# Side-chain changes in a minibinder for an actinomycete NUDIX hydrolase

Target, a NUDIX hydrolase from Actinomycetes: MTDIVKRNARAILLDGDELVLIKRTKPDREPYWVSVGGGVEEEDATIEAALHREVFEELGGKLERAELVHLITDGLEGGVGVQHIFAARLESMDLAARTGTEFDKPERGGYEVVRVPFTAQAVRELNLMPPELAEFIATNTDAITSVLDTPIREA

Starting binder, 90 residues: MARRRRLSDEELDELIRVLLEIAELIPLPPGQTFDIPNGGDPVEDMRRYLEELRANPAPPPSAEPPPGTTRSFLLRDPDGNVIGRLRIRR

Co-folded model of the target and the binder:
């Protein structure tokens, strides 16, 4: 019952004052939005390294900073999955350099990088999935900004 | 003095496993929080608490949980500030 069988890394990804998300559009359902991120793979040296890889695959992006701020657990067959939620700042993005394969497969539906204001109102107006992440972001925008604005070293 | 280190991935995994086992023994409401103290060994502290719960499995009174228990998991930065929380869904 306590076996961790899946690990994901996902970013609350800020570029300036905006939250960067992926808008998904599929036939026969309403649009939804997801954070940048995905599954941790065996070749990833760490969970944070998986986040850097996913940001590059999905955005051609580089992170300036990432800090673990939240965990979401889900019941799965044989154990639990853990979503590792990082607050992160985007250093750069180059969509032409991205390497993800979703963009070449129209049967997967639309896949659009979008920016929204980093505010509780803007987040609550989206169908951001999963709902647990949406609520965490909407109730913690100031705390997330504060984590990312705090200097890393002061020894 | 020296800054406290973040938990390694392995330490984090182990802490999550122990907290999930604790959650199985205590009927906790949604939005459960646990405070991970700065000065201790949080994995070992939670293992010890789990052992105590197993030795005394009587349910807590309906109005009051046992002293020293936390219903949610908190993430702290290296300076000890609360920056997030883990919510366990059962």
């Amino acid at each position: 019952m306590t076996d961790i069988v899946k690990r994901n890394a996902r970013a609350i990804l800020l570029d300036g004052d905006e939250l960067v998300l992926i808008k998904r559009t599929k036939p026969d359902r309403e649009p939804y939005w997801v954070s940048v991120g995905g599954g941790v793979e065996e070749e990833d040296a760490t969970i944070e390294a998986a986040l850097h890889r996913e940001v590059f695959e999905e955005l051609g992006g580089k992170l300036e900073r990432a800090e673990l701020v939240h965990l979401i657990t889900d019941g799965l067959e044989g154990g639990v999955g853990v979503q590792h939620i990082f607050a992160a700042r985007l250093e750069s993005m180059d969509l032409a350099a991205r390497t993800g394969t979703e963009f070449d497969k129209p049967e997967r539906g639309g896949y659009e990088v979008v920016r929204v204001p980093f505010t509780a109102q803007a987040v609550r107006e989206l169908n951001l999935m999963p709902p647990e992440l949406a609520e965490f972001i909407a109730t913690n925008t100031d705390a997330i900004t504060s984590v990312l604005d705090t200097p890393i070293r002061e020894a | 003095m020296a800054r406290r280190r973040r938990l390694s991935d392995e330490e984090l995994d182990e802490l999550i496993r122990v907290l999930l086992e604790i959650a199985e023994l205590i009927p906790l409401p949604p939005g459960q929080t646990f405070d991970i103290p700065n000065g201790g060994d949080p994995v070992e502290d939670m293992r010890r608490y789990l052992e105590e719960l197993r030795a005394n499995p009587a349910p807590p009174p309906s109005a009051e949980p046992p002293p020293g228990t936390t219903r949610s998991f908190l993430l702290r930065d290296p300076d000890g500030n609360v920056i997030g929380r883990l919510r366990i869904r059962r």

The binder's first helix lies against target I4, R7, I47, L68, L71, V80 and V82, while its third strand runs beside the target strand that includes H70 and L71. All structures and binding effects here come from computation, not experiment. Mutations refer to the binder, and each design is compared with the parent sequence, the best so far.

## The first helix and neighboring strand

In R3Y+D13W, the original R3 only grazes the target's tail, whereas D13 packs against target I4 and forms a salt bridge with R7. The pair is predicted to destabilize the complex greatly. No reliable pose emerges; loss of the salt bridge is one possible cause.

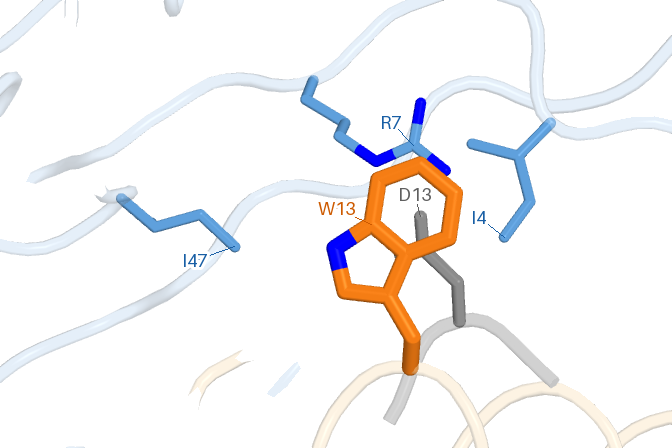
D13W near target I4, R7 and I47, with the old side chain gray, the new one orange and target residues blue. Here and below, any dashes link polar atoms that lie close in one sampled model; the text follows the consensus of the predictions, so the two can differ.

D13M+R87L replaces the same aspartate and an arginine that brushes target H70, L71, T73 and E132. This design is predicted to bind much more weakly. It too cannot be placed confidently, hinting that D13 matters, although it has not been changed alone.

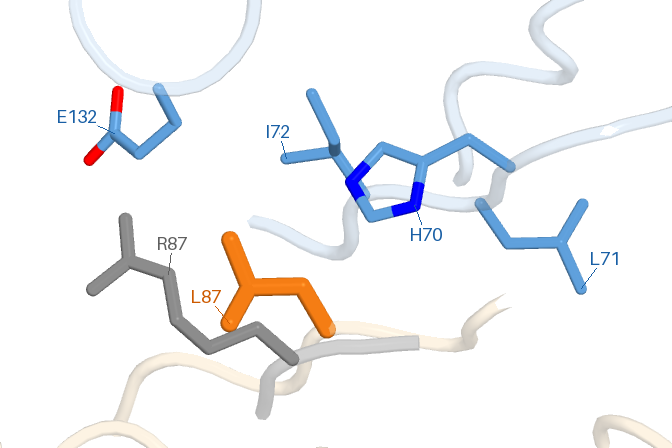
R87L with target H70, L71, I72 and E132.

L12F+R87L combines that strand mutation with a change at L12, which rests on target L68. Strong destabilization is predicted. The pose is again uncertain, so crowding by phenylalanine cannot be separated from an effect of R87L.

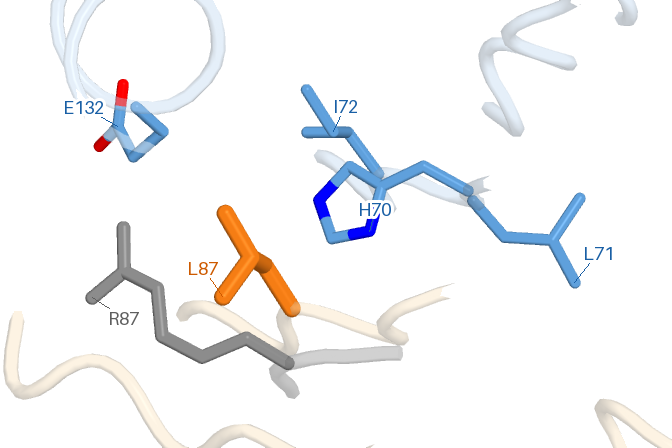
R87L beside target H70, L71, I72 and E132.

F34K+G84I changes F34, which has no lasting target contact, and G84, which scarcely reaches target V69. The mutations are predicted to stabilize the complex greatly, and this becomes the parent sequence. K34 makes no steady contact, but I84 packs on target L71. The pose shifts: binder R87 and R89 meet target I72, and R89 gains a backbone hydrogen bond with T73. Isoleucine plausibly supplies nonpolar surface and stiffens the strand, though a contribution from K34 remains possible.

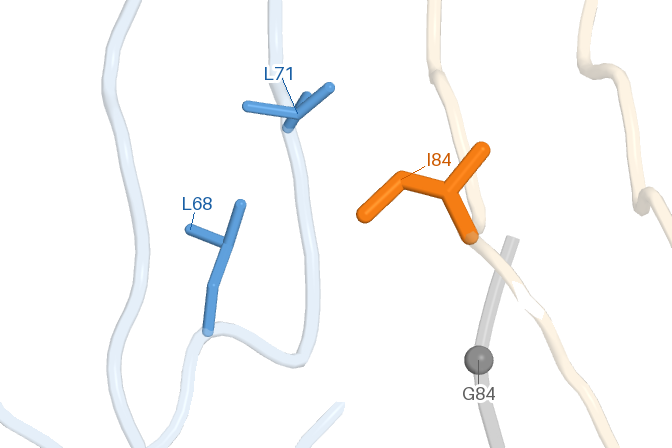
G84I with target L68 and L71, the old binder overlaid on the new pose.

## The N-terminal loop and the strand's far end

R6Q removes an arginine that forms salt bridges with target E48 and E67 and hydrogen-bonds to the A66 backbone. Predicted binding is essentially unchanged. Q6 has no persistent contact, suggesting that these interactions contribute little overall.

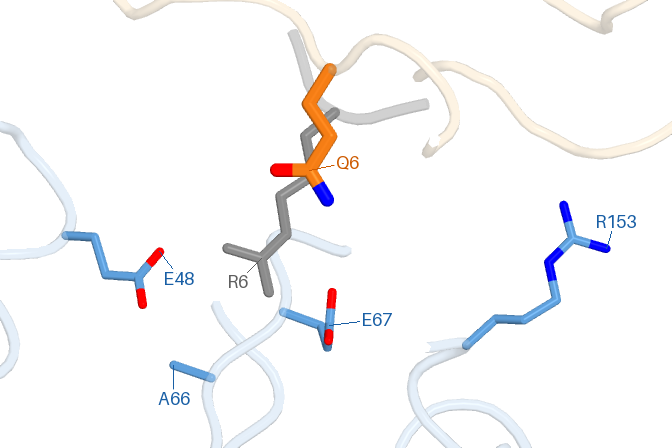
R6Q with target E48, A66, E67 and R153.

In R4E+R87H, the parent's R4 hydrogen-bonds to the backbone of target L68, while R87 packs on I72 and E132 and pairs with the L71 and T73 backbone. The predicted effect is neutral. E4 loses its contact, while H87 keeps the pairing and adds a hydrogen bond to target H70, so gains and losses may cancel.

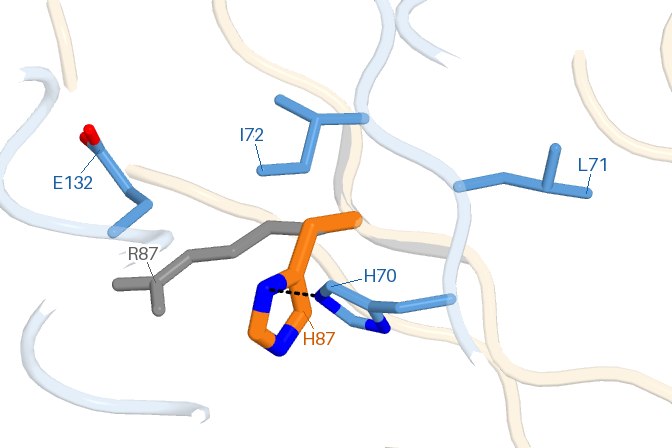
R87H with target H70, L71, I72 and E132.

E14A+I88H alters E14, which lacks steady contacts, and I88, which just brushes target T73. The design is predicted to bind more weakly. Neither new residue engages the target, yet the pose shifts and binder L12, I84 and R85 lose contacts with target L71. An indirect effect on the binder's own packing is possible.

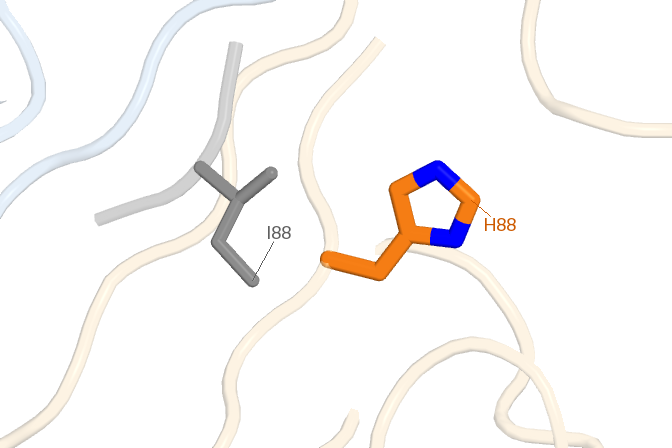
I88H, with the old binder overlaid on the new pose and no target residue near enough to draw.

R87T alone replaces the arginine lying against target I72 and E132. It is predicted to stabilize the complex and joins the parent sequence. T87 keeps the backbone pairing, packs on target H70 and hydrogen-bonds to it; binder T70 also reaches target E132, and I84 reaches V69. Histidine also bonded to H70 without a net gain, albeit alongside R4E, so threonine's compact, strand-favoring shape may matter too.

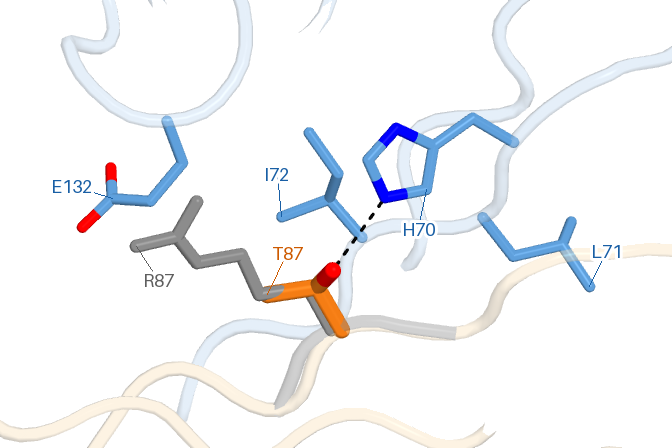
R87T with target H70, L71, I72 and E132.

D9H+R89I changes two charged residues. D9 packs on target T46 and I47 and bonds to the I47 backbone; R89 packs on I72 and forms salt bridges with D74 and E132. Weaker binding is predicted. H9 touches target R7 and I47 without the hydrogen bond, and I89 preserves packing and backbone pairing without the salt bridges. Either polar loss could be responsible.

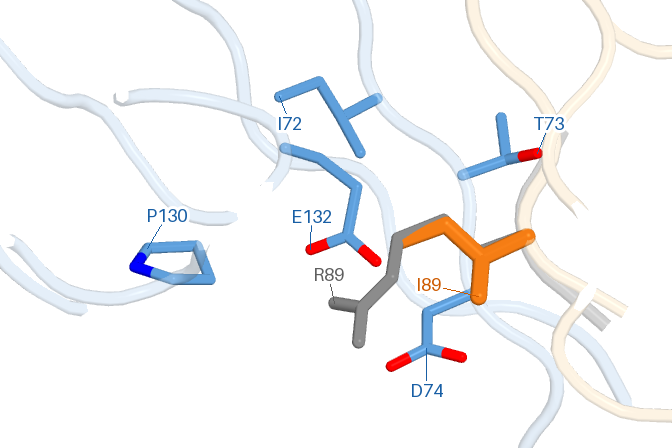
R89I with target I72, T73, D74, P130 and E132.

I84Y+R89A replaces that same arginine and the isoleucine now contacting target L68, V69, H70 and L71. It is predicted to destabilize the complex severely. Y84 retains only L68, and A89 keeps its backbone bond and E132 contact but no salt bridges. Tyrosine may be too bulky here and alanine too short, though their effects are not separated.

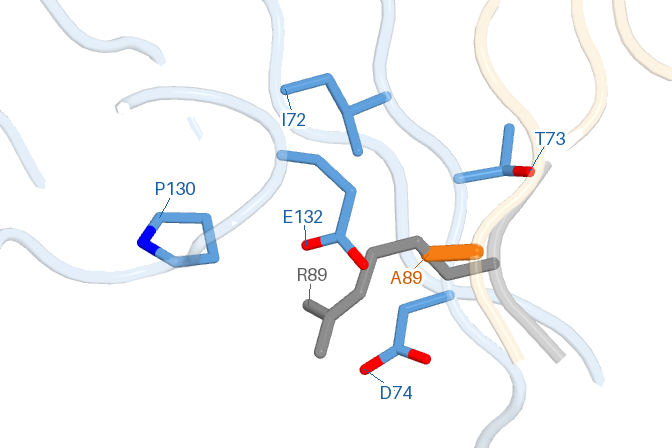
R89A with target I72, T73, D74, P130 and E132.

## The flanking loops

In R3E+V82I, binder R3 starts beside the like-charged target R153, and binder V82 has no stable contact. This design is predicted to bind more tightly and becomes the parent sequence. E3 still packs on R153, now without repulsion, while I82 reaches target F136, N140 and A143. Binder R4 also gains backbone bonds to target P151 and R153. Both charge relief and added packing may help.

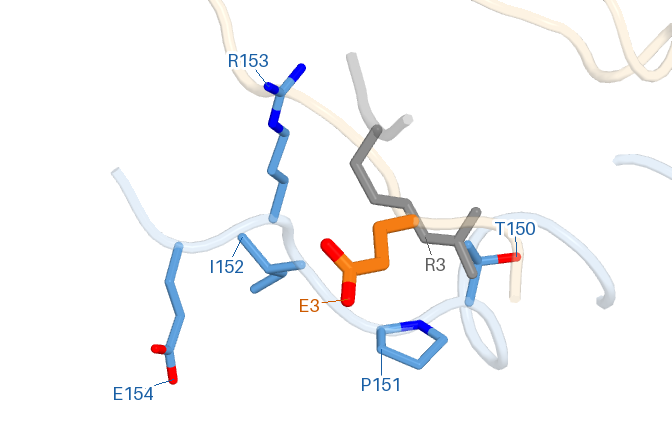
R3E with target T150, P151, I152, R153 and E154.

## The center of the interface

R85Q replaces an arginine that pairs with the backbone of target V69 and L71, packs on H70 and F136, and forms a salt bridge with E135. Little change in stability is predicted. Q85 keeps everything except the salt bridge, which therefore appears dispensable.

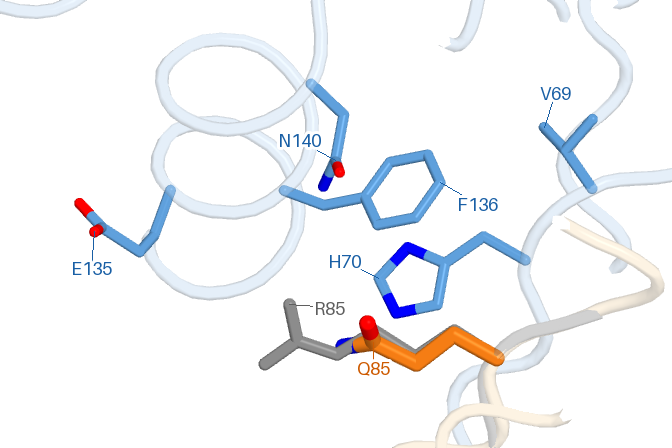
R85Q with target V69, H70, E135, F136 and N140.

I16Q+L86N makes two nonpolar residues polar: I16 packs on target I4, L71 and V82, and L86 on L71. Much weaker binding is predicted. Q16 hydrogen-bonds to target T73 but loses I4, and N86 makes only glancing contacts. The new bond probably cannot repay the lost hydrophobic packing.

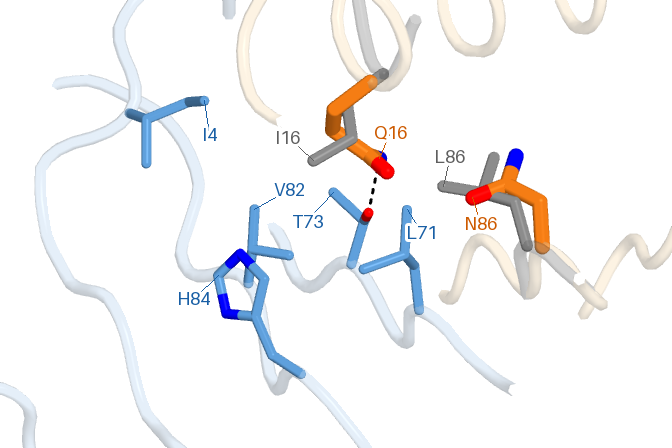
I16Q+L86N with target I4, L71, T73, V82 and H84.

R85Q+L86Q changes the neighbors that cover target H70, F136 and L71. The design is predicted to bind about as tightly as the parent sequence. Q85 behaves as before, while Q86 still packs on L71 and hydrogen-bonds to target T73. Position 86 thus tolerates a polar residue, so the preceding loss may reflect I16Q, asparagine's shorter reach, or both.

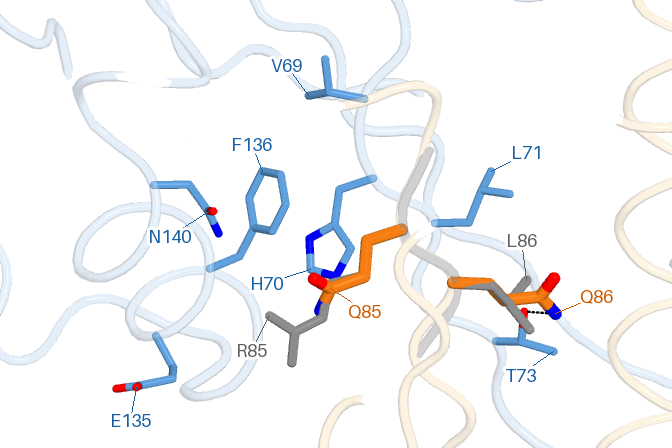
R85Q+L86Q with target V69, H70, L71, T73, E135, F136 and N140.

E14D+R85N shortens the noncontacting E14 and the arginine that bridges to target E135. Predicted stability stays about level. D14 remains uninvolved, while N85 retains the pairing and packing and hydrogen-bonds to target H70. Charge again seems unnecessary at 85.

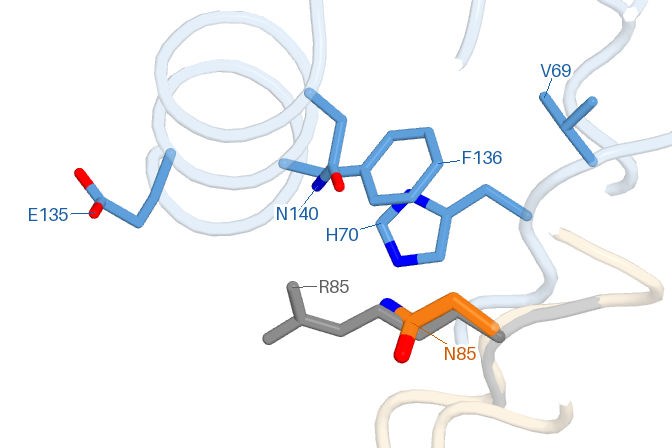
R85N with target V69, H70, E135, F136 and N140.

## The N-terminal arginines

In R4F+R6F, both original arginines form salt bridges with target E67. R4 also packs on V147 and bonds to the backbone of L68, P151 and R153, while R6 packs on I152 near the like-charged R65. The pair is predicted to destabilize the complex markedly. F4 touches only target L68, F6 has no steady contact, and binder E3 leaves target R153. Since each arginine was replaceable in an earlier parent sequence, the cause may be losing both, adding aromatic bulk, or disrupting the newer contacts with the target's tail.

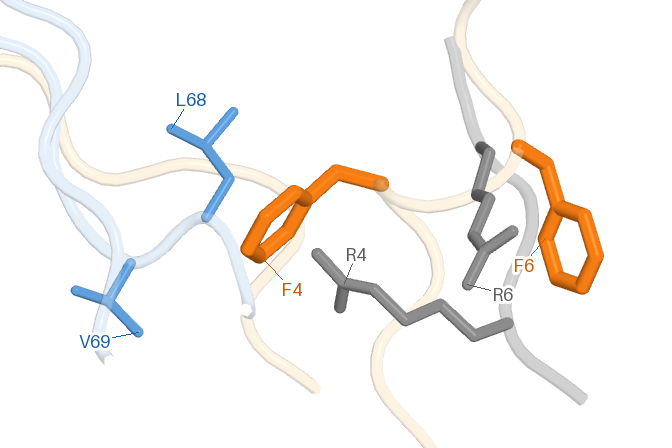
R4F+R6F with target L68 and V69, the old binder overlaid on the new pose.

## The overall interface

The best design carries R3E+F34K+V82I+G84I+R87T. It has a confidently modelled interface and is predicted to bind much more tightly than the starting binder.

Final sequence: MAERRRLSDEELDELIRVLLEIAELIPLPPGQTKDIPNGGDPVEDMRRYLEELRANPAPPPSAEPPPGTTRSFLLRDPDGNIIIRLTIRR

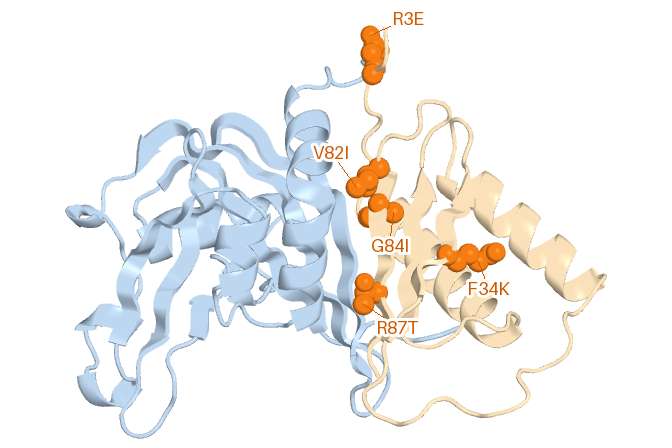
The final complex, with the target pale blue, the binder pale orange and side chains that differ from the start as orange spheres.

The predictions favor a binder strand paired with target V69, L71 and T73, with isoleucine at 84, threonine at 87 beside target H70, and arginine at 89 facing D74 and E132. Position 85 accepts arginine, glutamine or asparagine, and 86 accepts leucine or glutamine, both reaching target L71. On the helix, they favor keeping nonpolar L12 and I16 and acidic D9 and D13. At the flanks, they favor glutamate at 3 near target R153 together with isoleucine at 82 against F136.

Most of these preferences rest on paired mutations. With that caution, the predictions argue against aromatic residues at 12, 13 or 84, or at both 4 and 6; against polar residues at both 16 and 86; and against assuming that positions with little target contact, such as 88, are free to change.